Q: The target is an alpha/beta hydrolase from Bacillaceae, possibly one domain of it: MRIEKYKVETPKGTLQYNISGNGKPNIVLINGGSGPIEGWMKILPAISESSSVFSYNRFGVAGSDKPKESQDGFNIVNTLREALTSVGFKPPFLLAGHS

The starting antibody Fv, numbered sequentially along each chain, is: VH: QVQLVQSGAEVKKPGSSVKVSCKASGYTFTNYGIHWVRQAPGQGLEWIGYIRPGYGTTEYNQKFKDKATITADESTNTAYMELSSLRSEDTAVYYCARRYRGLDYWGQGTLVTVSS VL: DIQMTQSPSTLSASVGDRVTITCSASSSLRAIHWYQQKPGKAPKLLIYTTDNLQSGVPARFSGSGSGTEFTLTISSLQPDDFATYYCHQNLAYPGTFGQGTKVEVK

Here is the predicted structure of the unmutated complex.
């Protein structure tokens, strides 16, 4: 199964992302390290049936730009906030991640 | 203060080319894409394409991909758009604009008139 | 390509009127932007991402909507507001604009 990918411009670079579903809550999936959007394939159909799910490739992953700065927690969160705002994916968010 | 200053109006003959400049100031040039939008006389707005300075990433409206070439020079903080094989239908005001969410700052526009 | 269709094309109004302009998208969108343009001038961003007021834009402007239907509202029209207004999406390439709505003196 293929996941549709789109691009969003942020001040630190362009990121690849997917939004699946159109329900609530708004869920943001956060990959640890270098994991791509496809790492969520097995759960996306189920969770997107009743919610909206944002997932993205961090800088340096797949079709996202290379990072301009260190990818510490502060920089990652700031970039994510810019991306979410730019695509109209609004709080409140339920955050989910893996390591 | 963010400012985009474009080159002056051009009058061109059919079949020629034109290169419009857009000099940016007041912000870090490589942090935002420069988008190009045209407006034919009495008409609406039409997106042409963009460049991300630094990375050099471009995207073009398919309609303009054989018409427009967009470049940037980081040493002068200037974006360029070259229009080739000009026709009378290319007569329009051409704007550059910075994108931060929407197109938040615009150049003053460059009128390109194509007439024999 | 996502078509953006504005209604009405022209609107006659008086100072103090509440003005509403609609924008319909051919595909569902999470966000759009609104611009004001006066003759001989570049467009000016008013509202970004559906409902966020751009810095320096008066509070009488507001935006709302979701899916395929979006609105720009001017709560009490002022003389400075006679202009042409455009909606815009840039979530999908190519970015596309509505055809414009001219707000003119009644």

A: All structures and binding outcomes here are computed predictions, not measurements.

Q: Quick check on heavy-chain Tyr100Val: gain, loss or wash?

A: A large predicted loss. In CDR-H3, the tyrosine packs against target Pro11 and Glu82 and hydrogen-bonds to the latter. Valine has neither the reach nor the hydroxyl, and no reliable binding pose emerges. The starting design remains the incumbent, the best so far.

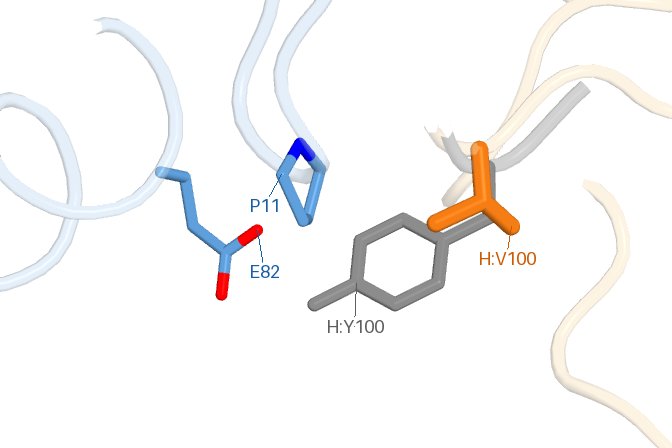
Heavy-chain Tyr100Val beside target Pro11 and Glu82, with the old side chain gray, the new one orange and target residues blue. The close-ups each come from a single predicted structure, whose polar contacts are dashed; the text goes by what most predictions agree on, which may be fewer bonds.

Q: Would heavy-chain Tyr55Trp strengthen the grip on the target?

A: Yes, it is predicted to, and it joins the incumbent. This CDR-H2 tyrosine hydrogen-bonds to the backbone of target Lys12 and Lys66 and rests against Asp65 and Lys68. Tryptophan gives up the Lys12 bond, keeps the rest, and adds packing on Lys12 and Gly13. Its broader ring probably covers these loops better.

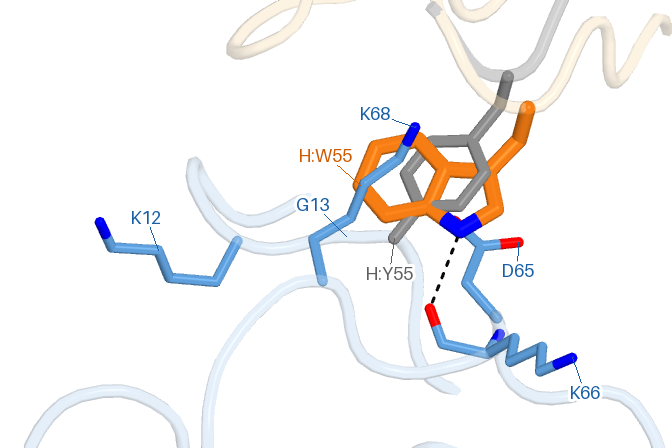
Heavy-chain Tyr55Trp with target Lys12, Gly13, Asp65, Lys66 and Lys68.

Q: With that tryptophan in place, would heavy-chain Tyr100Val hurt?

A: Yes, it is again predicted to hurt badly. Valine loses the hold on target Pro11 and Glu82 and only grazes Glu9 and Ser86. A new hydrogen bond from the heavy-chain Gly54 backbone to target Lys68 does not compensate, so Tyr100 stays.

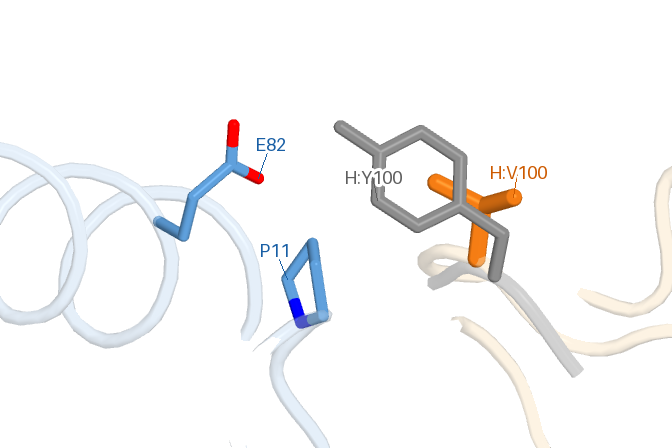
Heavy-chain Tyr100Val with target Pro11 and Glu82.

Q: Does heavy-chain Asn31Asp + Arg101Val cost us anything?

A: Yes, a great deal of predicted binding, so both are dropped. Asn31 in CDR-H1 packs on target Pro11, whereas aspartate only brushes it and Thr10. Valine at 101 still meets target Ser86 but loses arginine's salt bridge to Glu82 and its contact with Thr85. Heavy-chain Tyr100 also stops packing on Glu82. Either mutation could be responsible.

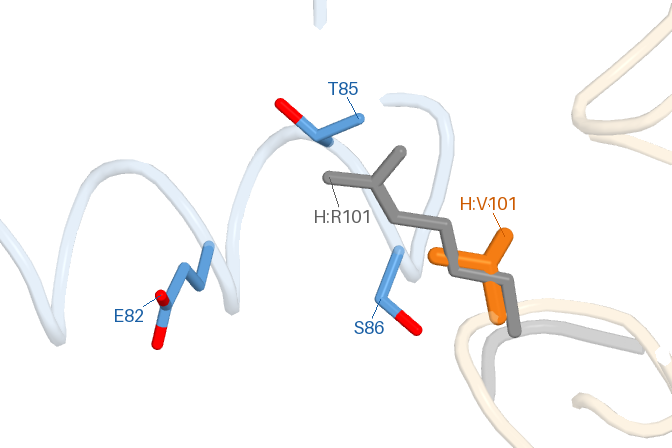
Heavy-chain Arg101Val with target Glu82, Thr85 and Ser86.

Q: How does heavy-chain His35Arg + light-chain Ala92Met alter the interaction?

A: The predicted strength is essentially unaltered, and the incumbent stands. Arginine turns histidine's hydrogen bond with target Glu9 into a salt bridge, and methionine in CDR-L3 reaches target Tyr6, where alanine has no steady contact. Meanwhile heavy-chain Arg52 comes off target Gly13. New contacts need not add up to a net gain.

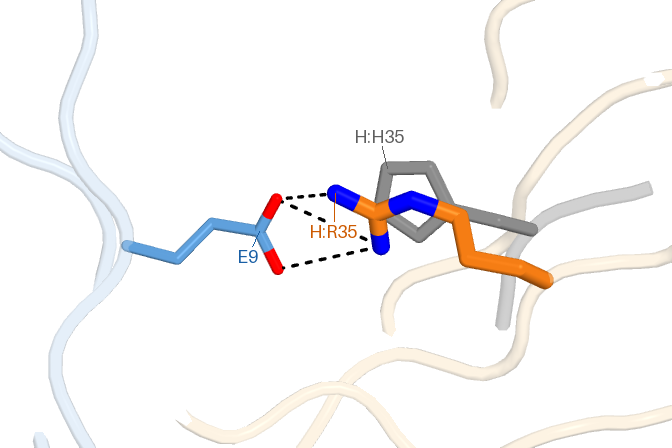
Heavy-chain His35Arg with target Glu9.

Q: What would you expect heavy-chain Gly33Lys to do to binding, if anything?

A: Probably weaken it severely, so glycine stays. This CDR-H1 residue lies just within reach of target Glu9, which might seem to invite a positive charge. Yet lysine yields no dependable pose, suggesting there is no room for a long side chain.

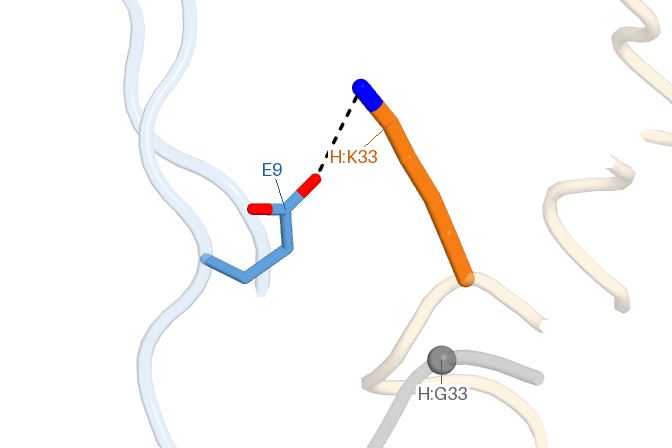
Heavy-chain Gly33Lys with target Glu9.

Q: Is heavy-chain Thr57Val a gain, a loss or a wash?

A: A large predicted loss, and it is not kept. Threonine and valine alike make only marginal contact with target Asp65, so the contacts don't explain it. The hydroxyl may help shape CDR-H2, but that is a guess.

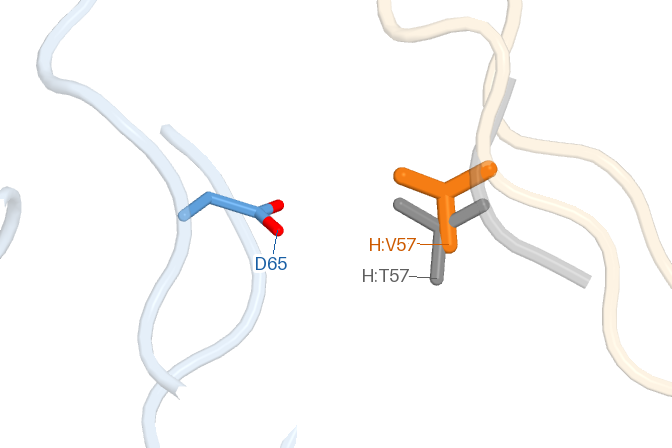
Heavy-chain Thr57Val with target Asp65.

Q: Would light-chain Arg30Ser tighten the grip?

A: No, predicted binding stays roughly where it is. The CDR-L1 arginine lies against target Ile19, Gly88 and Phe89 and hydrogen-bonds to Ser52 and the Gly21 backbone. Serine trades all that for a hydrogen bond to the target's Val87 backbone. New bonds from heavy-chain Arg101 to target Ser86 and light-chain Tyr93 to target Glu9 may make up the difference. The incumbent keeps arginine.

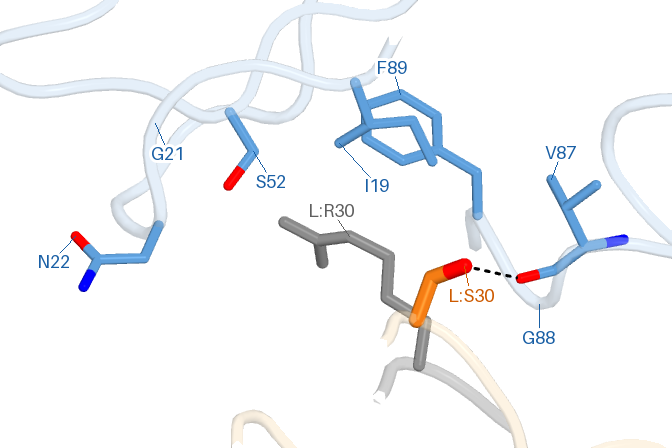
Light-chain Arg30Ser with target Ile19, Gly21, Asn22, Ser52, Val87, Gly88 and Phe89.

Q: Would light-chain Thr49Ile hurt how the binder sticks?

A: No, it should help, according to the prediction, and it is carried forward. Threonine in CDR-L2 only skims target Thr85, Ser86 and Gly88. Isoleucine settles against Thr85 and Ser86 at the end of a helix, where its slightly longer, nonpolar side chain plausibly fills a small gap.

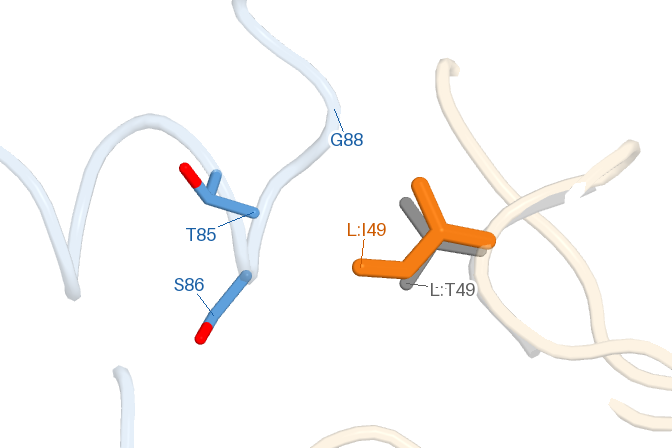
Light-chain Thr49Ile with target Thr85, Ser86 and Gly88.

Q: Is there a price for heavy-chain Tyr50Arg + Arg99Leu?

A: No, predicted binding improves, and both enter the incumbent. The salt bridge to target Glu9 changes hands: Arg50 in CDR-H2 forms it where tyrosine only packed, while Leu99 in CDR-H3 keeps the old arginine's packing without its charge.

The heavy-chain neighbours adjust too. The Gly33 backbone now hydrogen-bonds to target Glu9, and Arg52 packs on Glu9 and bonds to target Thr14, while Tyr32 loses its packing on target Pro11 and Arg52 its bond to that backbone. The glutamate may be better enclosed this way, though neither mutation can be credited alone.

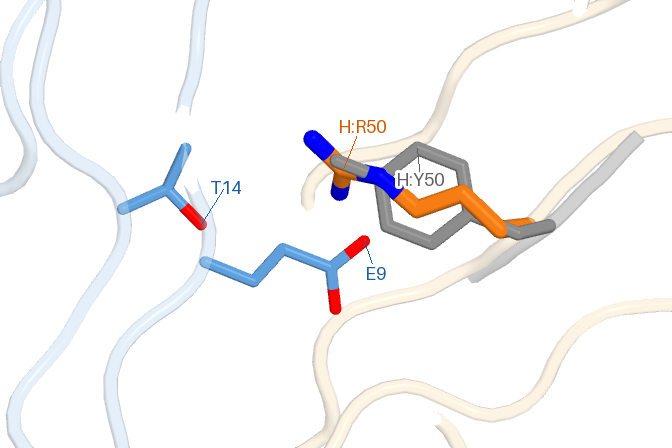
Heavy-chain Tyr50Arg with target Glu9 and Thr14.

Q: What does heavy-chain Asn31Lys + Arg101Ser do to the interaction?

A: It is predicted to diminish it, so neither is kept. Lysine preserves the packing on target Pro11, but serine gives up target Glu82 and Thr85 and scarcely reaches Ser86. Heavy-chain Tyr100 loses its Pro11 packing and Glu82 hydrogen bond, and heavy-chain Gly33 its bond to target Glu9. The contacts point toward position 101, but this step does not isolate it.

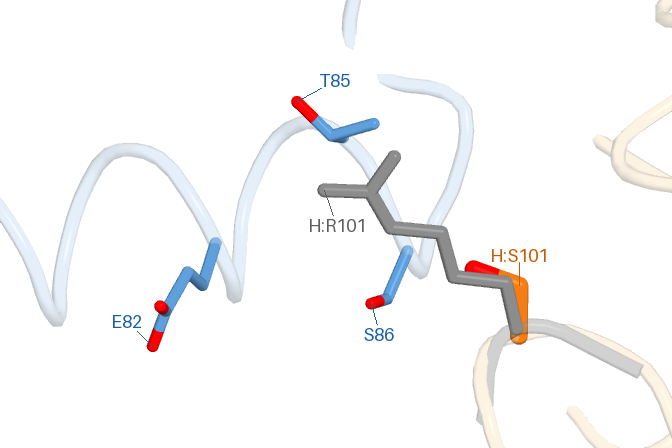
Heavy-chain Arg101Ser with target Glu82, Thr85 and Ser86.

Q: What effect, if any, would you expect from light-chain Ile49Tyr?

A: Probably much weaker binding, so isoleucine stays. Locally tyrosine looks fine, keeping the packing on target Thr85 and Ser86 and adding a hydrogen bond to Ser86. Light-chain Tyr93 also gains a bond to target Glu9. However, heavy-chain Gly33 loses its Glu9 bond, and heavy-chain Tyr100 loses both its packing on target Pro11 and its bond to Glu82. The bulky ring may push the binder out of position.

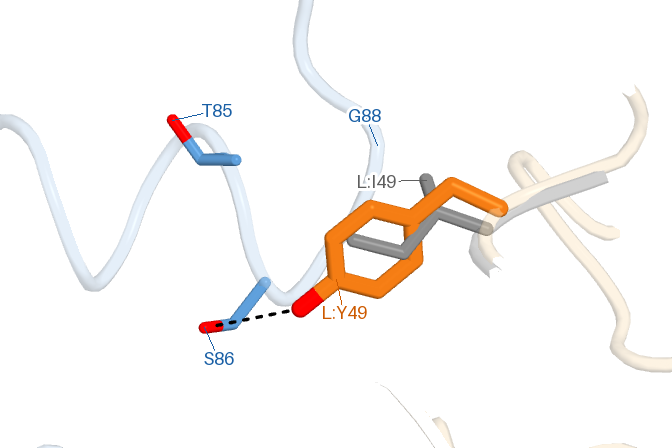
Light-chain Ile49Tyr with target Thr85, Ser86 and Gly88.

Q: Next, heavy-chain Gly33Lys + Gly54Val: gain, loss or wash?

A: A heavy predicted loss, leaving the incumbent unchanged. Gly33 bonds to target Glu9 through its backbone, and Gly54 lightly touches target Lys68. With both replaced, no credible pose appears. Lysine alone was similarly disruptive earlier, so this says little about valine.

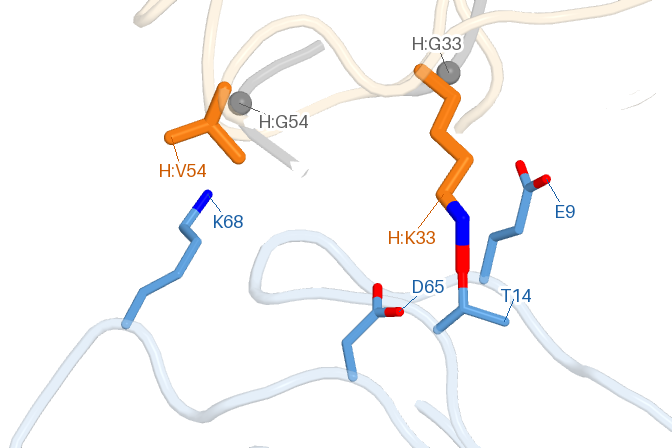
Heavy-chain Gly33Lys + Gly54Val with target Glu9, Thr14, Asp65 and Lys68.

Q: Would heavy-chain Gly33Tyr + light-chain Tyr93His give a stronger grip?

A: No, the predicted grip is far weaker, and both are discarded. In the incumbent, heavy-chain Gly33 bonds to target Glu9 and light-chain Tyr93 packs on target Lys7, but the mutant has no trustworthy pose. Crowding at 33 would fit the lysine results, although histidine may contribute.

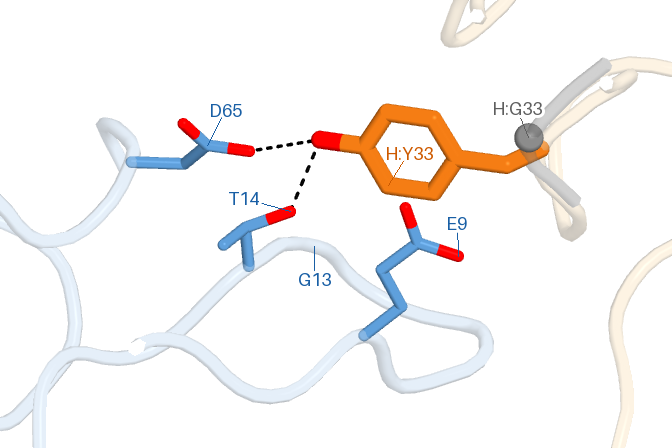
Heavy-chain Gly33Tyr with target Glu9, Gly13, Thr14 and Asp65.

Q: Would heavy-chain Tyr100Phe + light-chain Ile49Tyr do any harm?

A: Yes, considerable harm is predicted, and neither is adopted. Phenylalanine keeps target Pro11 but loses Glu82. Light-chain Tyr49 again packs on target Thr85 and Ser86 and bonds to Ser86, while heavy-chain Arg101 comes off Thr85. New links to target Glu9 from heavy-chain Arg52 and light-chain Tyr93 don't rescue it. Since Ile49Tyr is very damaging alone, the cost of removing Tyr100's hydroxyl remains unknown.

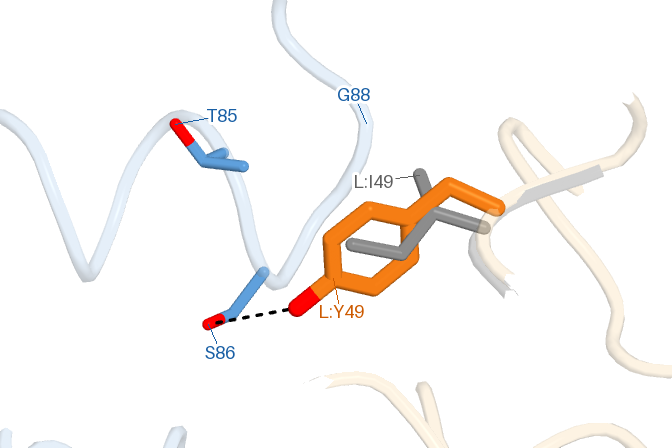
Light-chain Ile49Tyr with target Thr85, Ser86 and Gly88.

Q: Does heavy-chain Arg101Lys cost any binding?

A: No, predicted binding holds, though without a gain the incumbent keeps arginine. Lysine has only faint contact with target Glu82, Thr85 and Ser86, in place of the Glu82 salt bridge and Thr85 packing. That bridge therefore seems dispensable, and a long, positive side chain nearby may be enough.

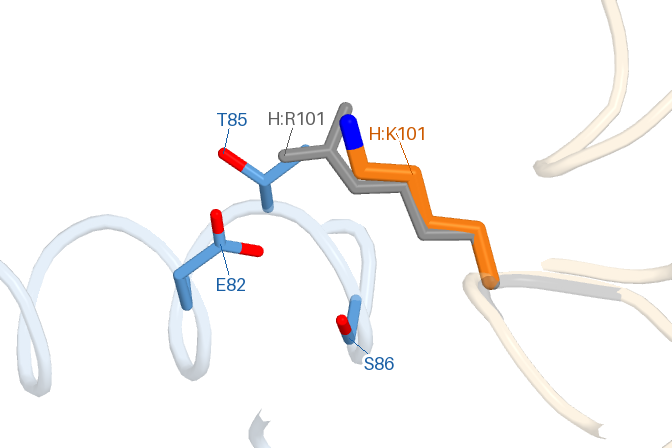
Heavy-chain Arg101Lys with target Glu82, Thr85 and Ser86.

Q: Which design comes out best?

A: The one with heavy-chain Tyr50Arg + Tyr55Trp + Arg99Leu and light-chain Thr49Ile. It is predicted to bind far better than the start, with a confidently modelled interface: VH: QVQLVQSGAEVKKPGSSVKVSCKASGYTFTNYGIHWVRQAPGQGLEWIGRIRPGWGTTEYNQKFKDKATITADESTNTAYMELSSLRSEDTAVYYCARLYRGLDYWGQGTLVTVSS VL: DIQMTQSPSTLSASVGDRVTITCSASSSLRAIHWYQQKPGKAPKLLIYITDNLQSGVPARFSGSGSGTEFTLTISSLQPDDFATYYCHQNLAYPGTFGQGTKVEVK

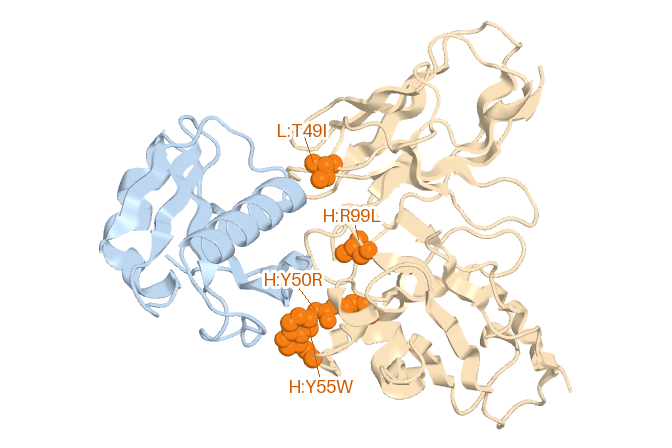
The whole final complex, with the target pale blue, the binder pale orange and side chains that differ from the start as orange spheres.

Q: What does this target want from a binder?

A: The predictions favor enclosing target Glu9 with heavy-chain residues: a positive charge from Arg50, hydrogen bonds from His35 and the Gly33 backbone, and packing from Arg52 and Leu99. They also favor two heavy-chain aromatics, Tyr100 spanning target Pro11 and Glu82, and the broad Trp55 against the loops carrying target Lys12 and Lys68.

Along the target's helix, they favor a long, positive side chain at heavy-chain 101 and a medium-sized nonpolar one at light-chain 49. Light-chain Arg30 is replaceable by serine despite its many contacts. Salt bridges from heavy-chain Glu59 to target Lys7 and light-chain Asp51 to target Lys90 round out the modelled interface, but are untested.

The predictions argue against bulk at heavy-chain 33, valine at heavy-chain 57 or 100, and tyrosine at light-chain 49. Short, uncharged residues at heavy-chain 101 are suspect too, though seen only in paired mutations. A new local hydrogen bond appears to be worth little if the contacts with target Glu9, Pro11 and Glu82 loosen as it forms.